Interviewer: The target is a DUF3861 family protein from Gammaproteobacteria.

Its sequence is: MAKHNQYRVIVEQISDDNQAIKALSFEYEDREDLFKTIEAIGDHSEIDKGQAPRLTLALRLLGPMMMAERKHELFKDFIPHFKTFMQNLKSKVKSAKPAS

The starting minibinder is: DYPNVSVERDDYMASIDADGGEDVILIHFERDLLKYNDFSVKFYFADGSTEYYYFENFDFKKLVNETARIAKKYGIRKAMKYVKKEYKKALAQ

Predicted complex (target, then binder):
Amino acid sequence: MAKHNQYRVIVEQISDDNQAIKALSFEYEDREDLFKTIEAIGDHSEIDKGQAPRLTLALRLLGPMMMAERKHELFKDFIPHFKTFMQNLKSKVKSAKPAS
Amino acid sequence: DYPNVSVERDDYMASIDADGGEDVILIHFERDLLKYNDFSVKFYFADGSTEYYYFENFDFKKLVNETARIAKKYGIRKAMKYVKKEYKKALAQ
């Protein structure tokens, strides 16, 4: 089997004094290189580069989870739309890159 | 023929879904965003486990089309065996 990257996501809610009020963390595995993917989406998707980290992370977290539970009532009707979104995104990134 | 097998596919992803009775229930293909000619194949099993295979510089459409044909005619388990055979051949080159 191919090697997976291990990631840790840490989210903190911060106060007006910039102190952590609440925090959570979780880990996930992904074959794709998150940081290179963020760079590619930021450079080639025509989506604002500052939004690339949140968009990319959300997609990498949501996609595999939904596919693992594809029969769930919340996911089964949405998955075709998510696949169309991913196709359009990948196509846009590919068409913007130089041939090579 | 296996009428419980459905196939969805486009230029970047494909899914072969078998509803009912088998230990393999889904084969999902997805092109790598970074390297267009690379792609993953993930097998989903009824017990909740998965297997993952990564093809480098390989013909995505050819593999998807043949896997789908086999799944419809001979069942998803035979389609999974076909993918694993092709993966072993790809590694030997």

Designer: None of these binders has been made or tested; all structures and outcomes are predictions.

Interviewer: Would the binder bind better or worse after Asp32Ser?

Designer: Better, by prediction. The binder's loop residue Asp32 sits close to the target's Glu32, negative beside negative. Serine makes a hydrogen bond there instead, and the binder's Glu30 also stops crowding that glutamate. Relief of repulsion is the likely reason, and this variant becomes the working design.

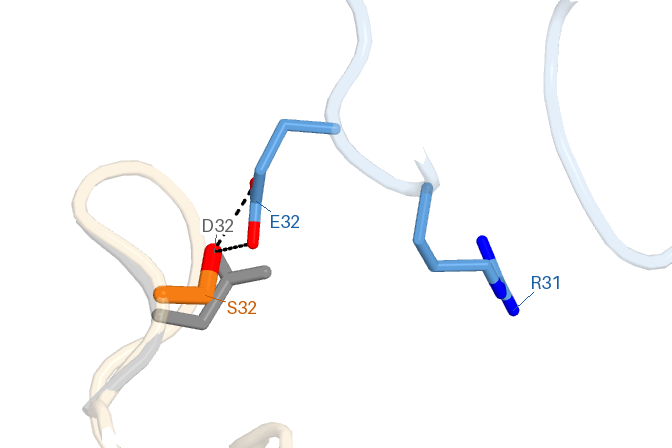
Asp32Ser beside target Arg31 and Glu32, with the old side chain gray, the new one orange and target residues blue. The close-ups each come from a single predicted structure, whose polar contacts are dashed; the text counts only contacts that most of the models share.

Interviewer: What would you expect from Ser32Trp at the same position?

Designer: Expect far weaker binding. Serine hydrogen-bonds to target Glu32, whereas the tryptophan variant cannot be placed reliably. The ring may simply be too large for the site. Ser32 stays.

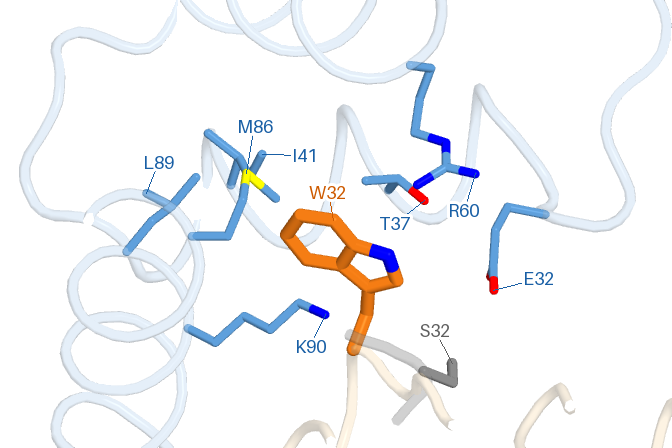
Ser32Trp among target residues including Glu32, Thr37, Ile41, Arg60 and Lys90.

Interviewer: Does Asp17Glu improve complementarity with the target?

Designer: No, predicted binding is about the same. On the binder's second strand, the longer acid keeps the salt bridge to target Arg70 and adds packing against it. But binder Asp19 loses its bridge to target Lys71, and binder Ile25 its backbone hydrogen bond to Arg70, perhaps cancelling any benefit. Asp17 remains.

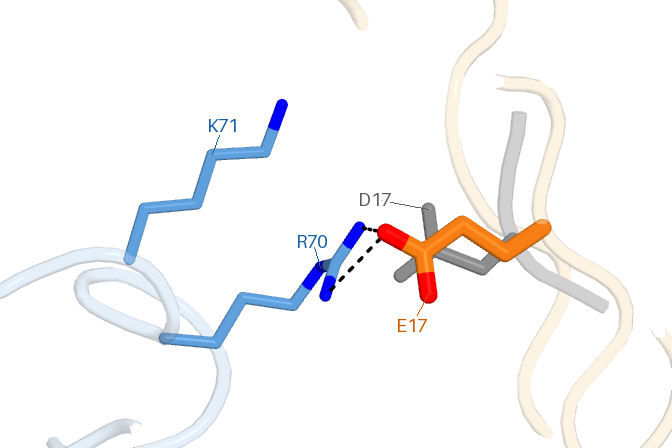
Asp17Glu with target Arg70 and Lys71.

Interviewer: Is Asp10Asn affinity-enhancing, affinity-reducing or neutral?

Designer: Affinity-enhancing, as modelled. This first-strand residue still rests against target Gln87 and now hydrogen-bonds to the backbone of target Lys83. An amide can donate a hydrogen bond where a carboxylate cannot, which may explain the gain. Binder Asp11 also acquires a backbone hydrogen bond to Gln87. Asn10 joins the working design.

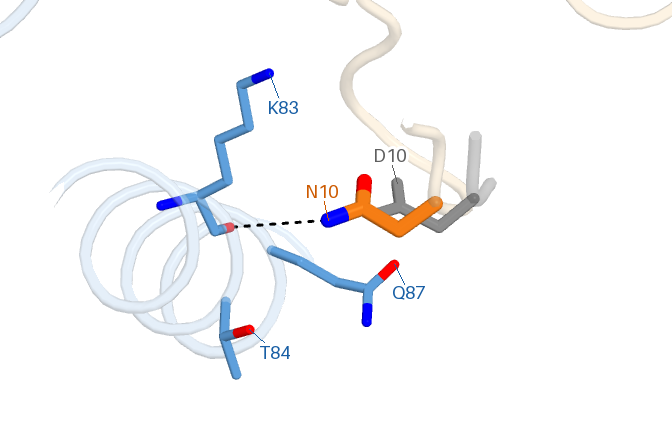
Asp10Asn with target Lys83, Thr84 and Gln87.

Interviewer: Is Ala18Lys a gain or a loss, in your view?

Designer: Seemingly neither; predicted binding hardly moves. Both side chains only graze target Arg70 from the second strand, so the added charge probably lies too far out to matter. Alanine is kept.

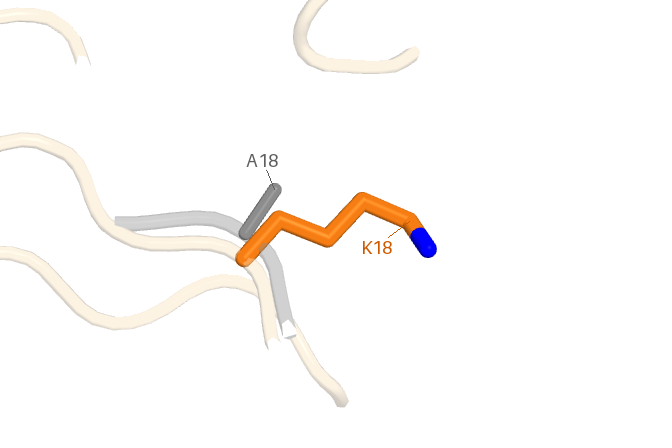
Ala18Lys, with no target residue near enough to be drawn.

Interviewer: Predict the effect of Tyr12Asp on complex formation.

Designer: It is predicted to be strongly disfavoured. The loop tyrosine lies against target Gln87, Lys90 and Ser91, while aspartate reaches only the first two. Even beside a lysine, a negative charge apparently cannot replace the ring's broad surface. Tyr12 stays.

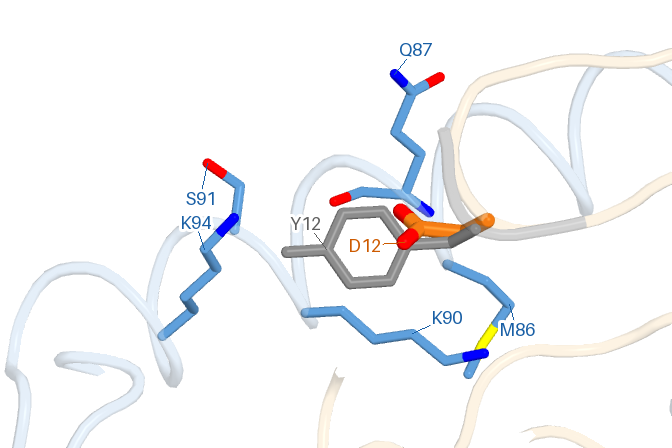
Tyr12Asp with target Met86, Gln87, Lys90, Ser91 and Lys94.

Interviewer: Would binding be better or worse after Val24Asp?

Designer: Better, the prediction says. Valine in this loop has no lasting contact with the target, but aspartate forms salt bridges with target Arg70 and Lys71. An idle position now complements two positive charges, which plausibly accounts for the improvement. The change is carried forward.

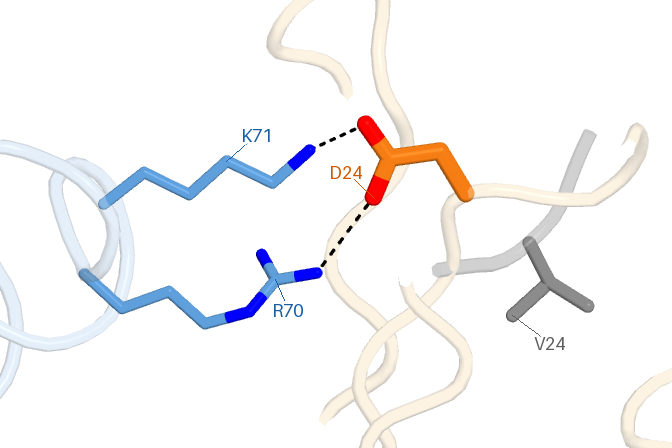
Val24Asp with target Arg70 and Lys71, the old binder laid onto the new pose.

Interviewer: What would you expect if Asn10His were applied?

Designer: Expect weaker binding. Histidine still touches target Gln87 but loses the hydrogen bond to target Lys83's backbone, and binder Asp11 loses its backbone bond to Gln87. The ring seems a poor geometric substitute for the amide, so Asn10 is retained.

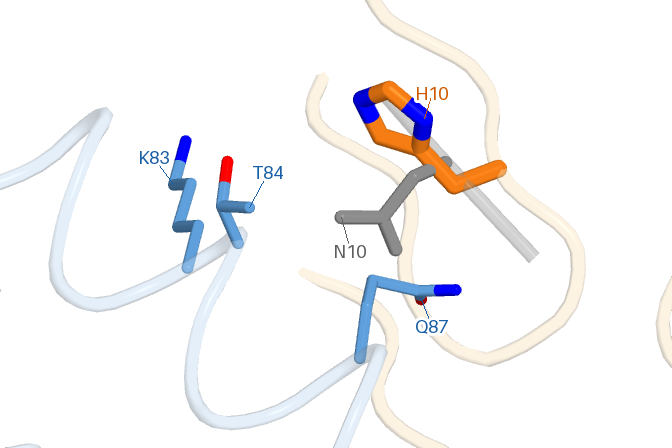
Asn10His with target Lys83, Thr84 and Gln87.

Interviewer: Does Asp17His improve the fit?

Designer: No, modelled binding worsens. Aspartate lies against target Arg70 and pairs with its charge, whereas histidine only brushes that arginine and the adjacent Lys71. Since glutamate is tolerated here, the negative charge looks like the important feature. Asp17 stays.

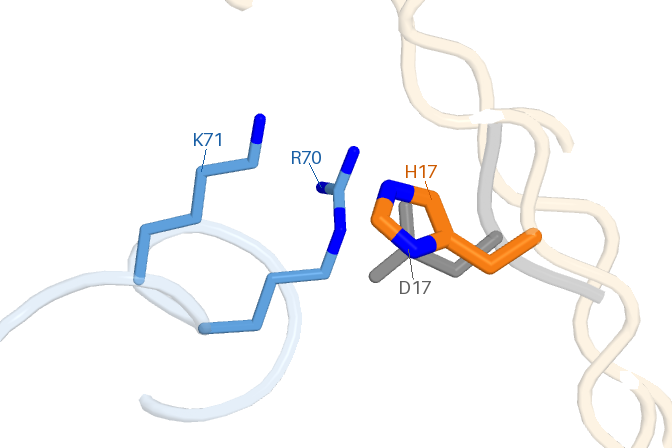
Asp17His with target Arg70 and Lys71.

Interviewer: How would you classify His28Asp?

Designer: Neutral in predicted affinity. This third-strand position trades packing against target Met67 for a salt bridge to target Lys83. Meanwhile binder Glu8 loses its own bridge to that lysine, so one ion pair appears merely to replace another. The working design keeps His28.

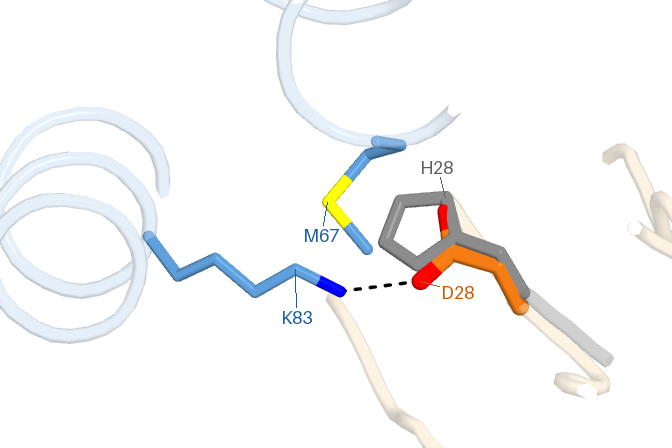
His28Asp with target Met67 and Lys83.

Interviewer: Is Met13Asp a gain or a loss?

Designer: A predicted gain. Methionine on the second strand touches target Lys83 and Met86. Aspartate gives up Met86 but stays against Lys83 and forms a salt bridge with it. Binder Glu8 again loses its bridge, so position 13 may be the better place from which to pair with this lysine. Asp13 is adopted.

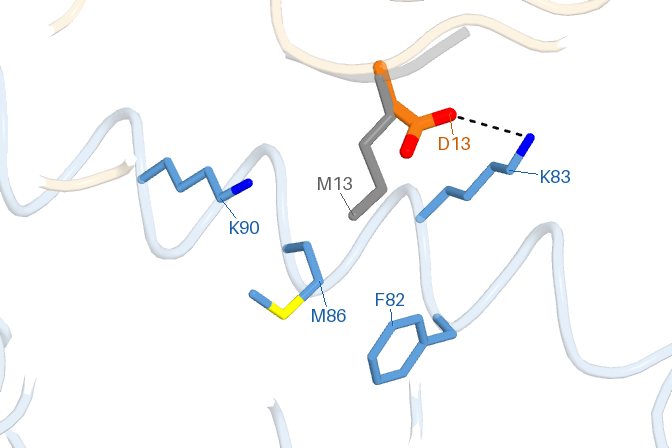
Met13Asp with target Phe82, Lys83, Met86 and Lys90.

Interviewer: What does Tyr36Trp do to complex formation?

Designer: It is predicted to disfavour it. Either ring in this binder loop leans on target Lys94, and the contacts do not explain the difference. Tyr36 remains.

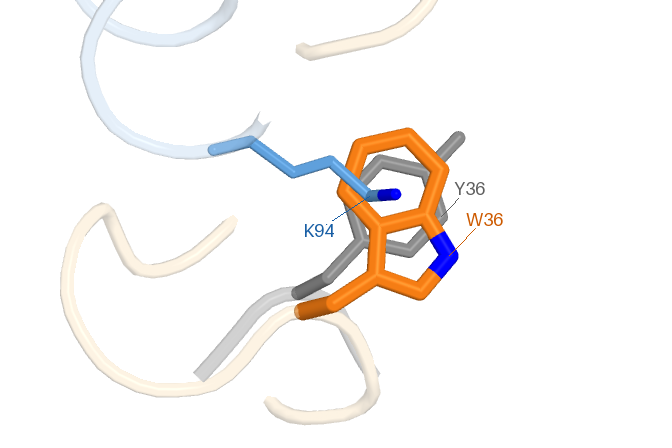
Tyr36Trp with target Lys94.

Interviewer: Better or worse after Ser15Val?

Designer: Worse, as computed. Serine on the second strand hydrogen-bonds to target Lys83. Valine has no hydroxyl and makes only glancing contact with that lysine and target Met67. Binder His28 picks up a hydrogen bond to Lys83, apparently without making up the loss. Ser15 stays.

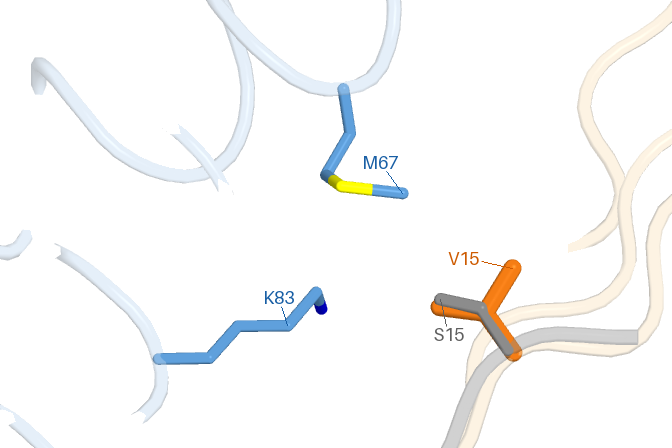
Ser15Val with target Met67 and Lys83.

Interviewer: What would you expect from Leu34Thr?

Designer: Expect weaker binding. The loop leucine rests on target Lys36. Threonine keeps that contact, touches target Thr37 and adds a backbone hydrogen bond to target Lys97, so the local contacts alone do not explain the drop. The cost may lie in its smaller hydrophobic surface, or in binder Tyr54 losing its hydrogen bond to target Glu32. Leu34 is kept.

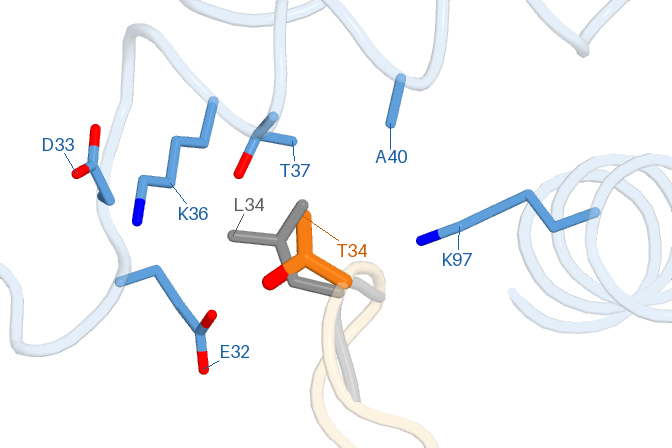
Leu34Thr among target residues including Lys36, Thr37 and Lys97.

Interviewer: Does His28Tyr improve complementarity?

Designer: No, predicted binding worsens. Tyrosine keeps histidine's contact with target Met67 and also reaches target Lys83, whose salt bridge shifts from binder Asp13 back to Glu8. The larger ring may disturb the more useful pairing. His28 stays.

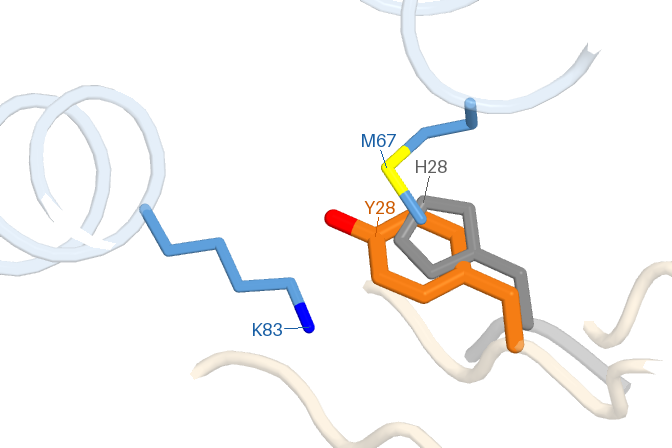
His28Tyr with target Met67 and Lys83.

Interviewer: Is Tyr54Phe enhancing, reducing or neutral?

Designer: Neutral, by prediction. On the fifth strand, phenylalanine still lies against target Arg31 but lacks the hydroxyl that bonds to target Glu32. That bond therefore seems dispensable, which also makes it a less likely explanation for Leu34Thr. The working design retains tyrosine.

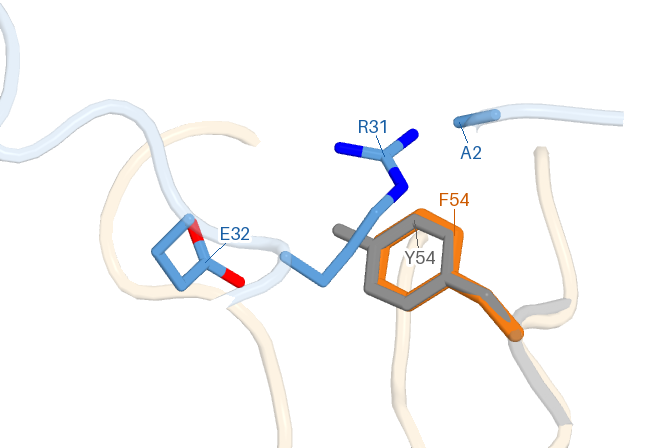
Tyr54Phe with target Ala2, Arg31 and Glu32.

Interviewer: Would you call Tyr36Asp a gain or a loss?

Designer: A loss in modelled binding. Aspartate keeps the contact with target Lys94 and adds a salt bridge, but the binder's own Arg31 now sits near that lysine, positive beside positive. That repulsion, or the missing ring, may outweigh the bridge. Tyr36 stays.

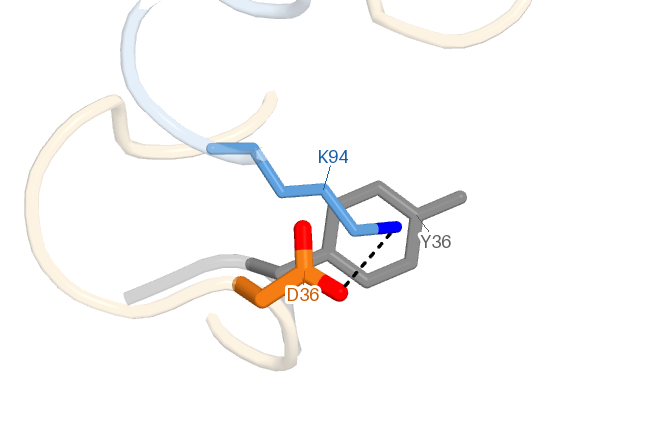
Tyr36Asp with target Lys94.

Interviewer: Predict the outcome of Glu30Asp.

Designer: It is predicted to leave complex formation about the same. From the third strand, glutamate bridges to target Arg60 and Lys90, while the shorter aspartate reaches only Lys90. That pairing may be enough. Glu30 is kept.

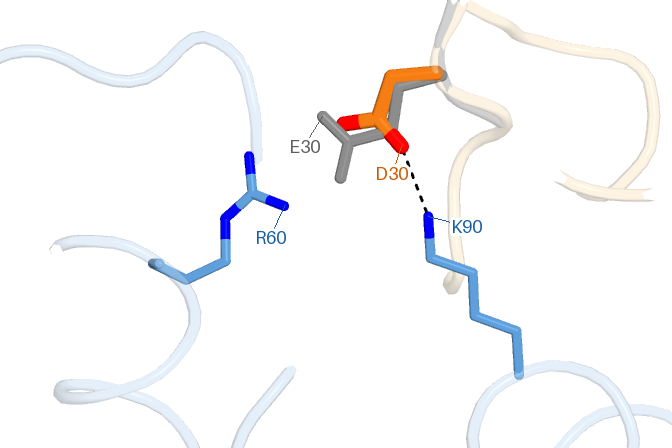
Glu30Asp with target Arg60 and Lys90.

Interviewer: Would the binder do better or worse after Lys42Tyr?

Designer: Far worse, according to the prediction. This fourth-strand lysine only skims target Pro64, and tyrosine finds no stable partner. The damage seems indirect: binder Asp13 and Glu30 lose their salt bridges to target Lys83 and Lys90, respectively. Perhaps the ring alters how the sheet sits on the target. Lys42 stays.

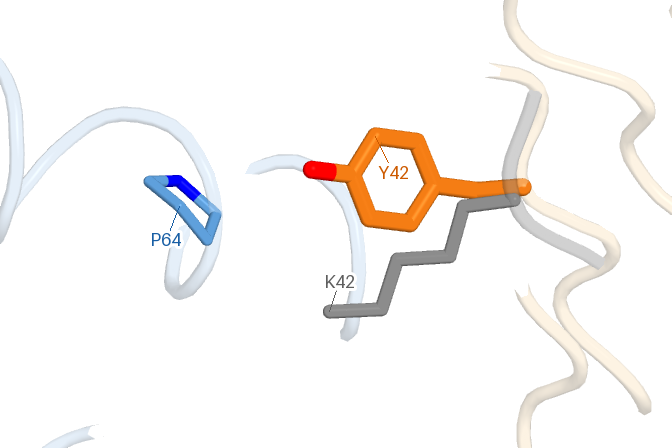
Lys42Tyr with target Pro64.

Interviewer: Which design ranks best overall?

Designer: The one combining Asp32Ser, Asp10Asn, Val24Asp and Met13Asp, which is predicted to bind far better than the start.

Its sequence is: DYPNVSVERNDYDASIDADGGEDDILIHFERSLLKYNDFSVKFYFADGSTEYYYFENFDFKKLVNETARIAKKYGIRKAMKYVKKEYKKALAQ

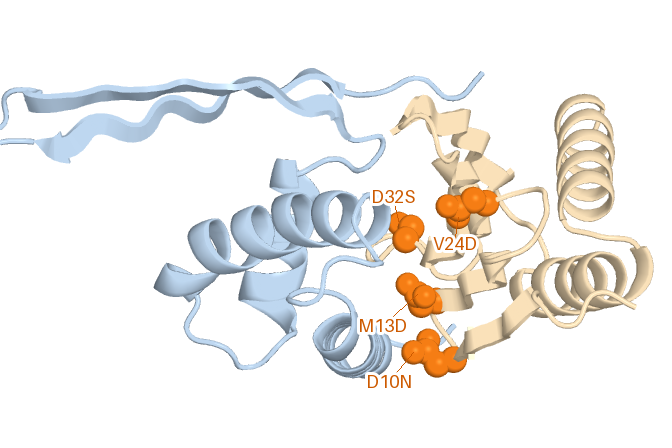
The whole final complex, with the target pale blue, the binder pale orange and the side chains that differ from the start as orange spheres.

Interviewer: What does this target want from a binder?

Designer: The predictions favour acids placed to meet its positive side chains: binder Asp13 at target Lys83, binder Asp17, Asp19 and Asp24 around target Arg70 and Lys71, and either acid at position 30 facing target Lys90. They also favour compact, neutral hydrogen-bonding residues, with Ser32 at target Glu32, Ser15 at target Lys83 and Asn10 beside target Gln87.

For packing, they prefer the binder's Tyr12 and Tyr36, along with Leu34, all resting against target lysines. Position 54 accepts either tyrosine or phenylalanine against target Arg31.

They disfavour an acid or a bulky ring at binder position 32, histidine at 10 or 17, valine at 15, tryptophan at 36, and tyrosine at 28 or 42. A nearby lysine is also not reason enough to add an acid: where Tyr12 or Tyr36 already lies against one, aspartate is predicted to weaken binding.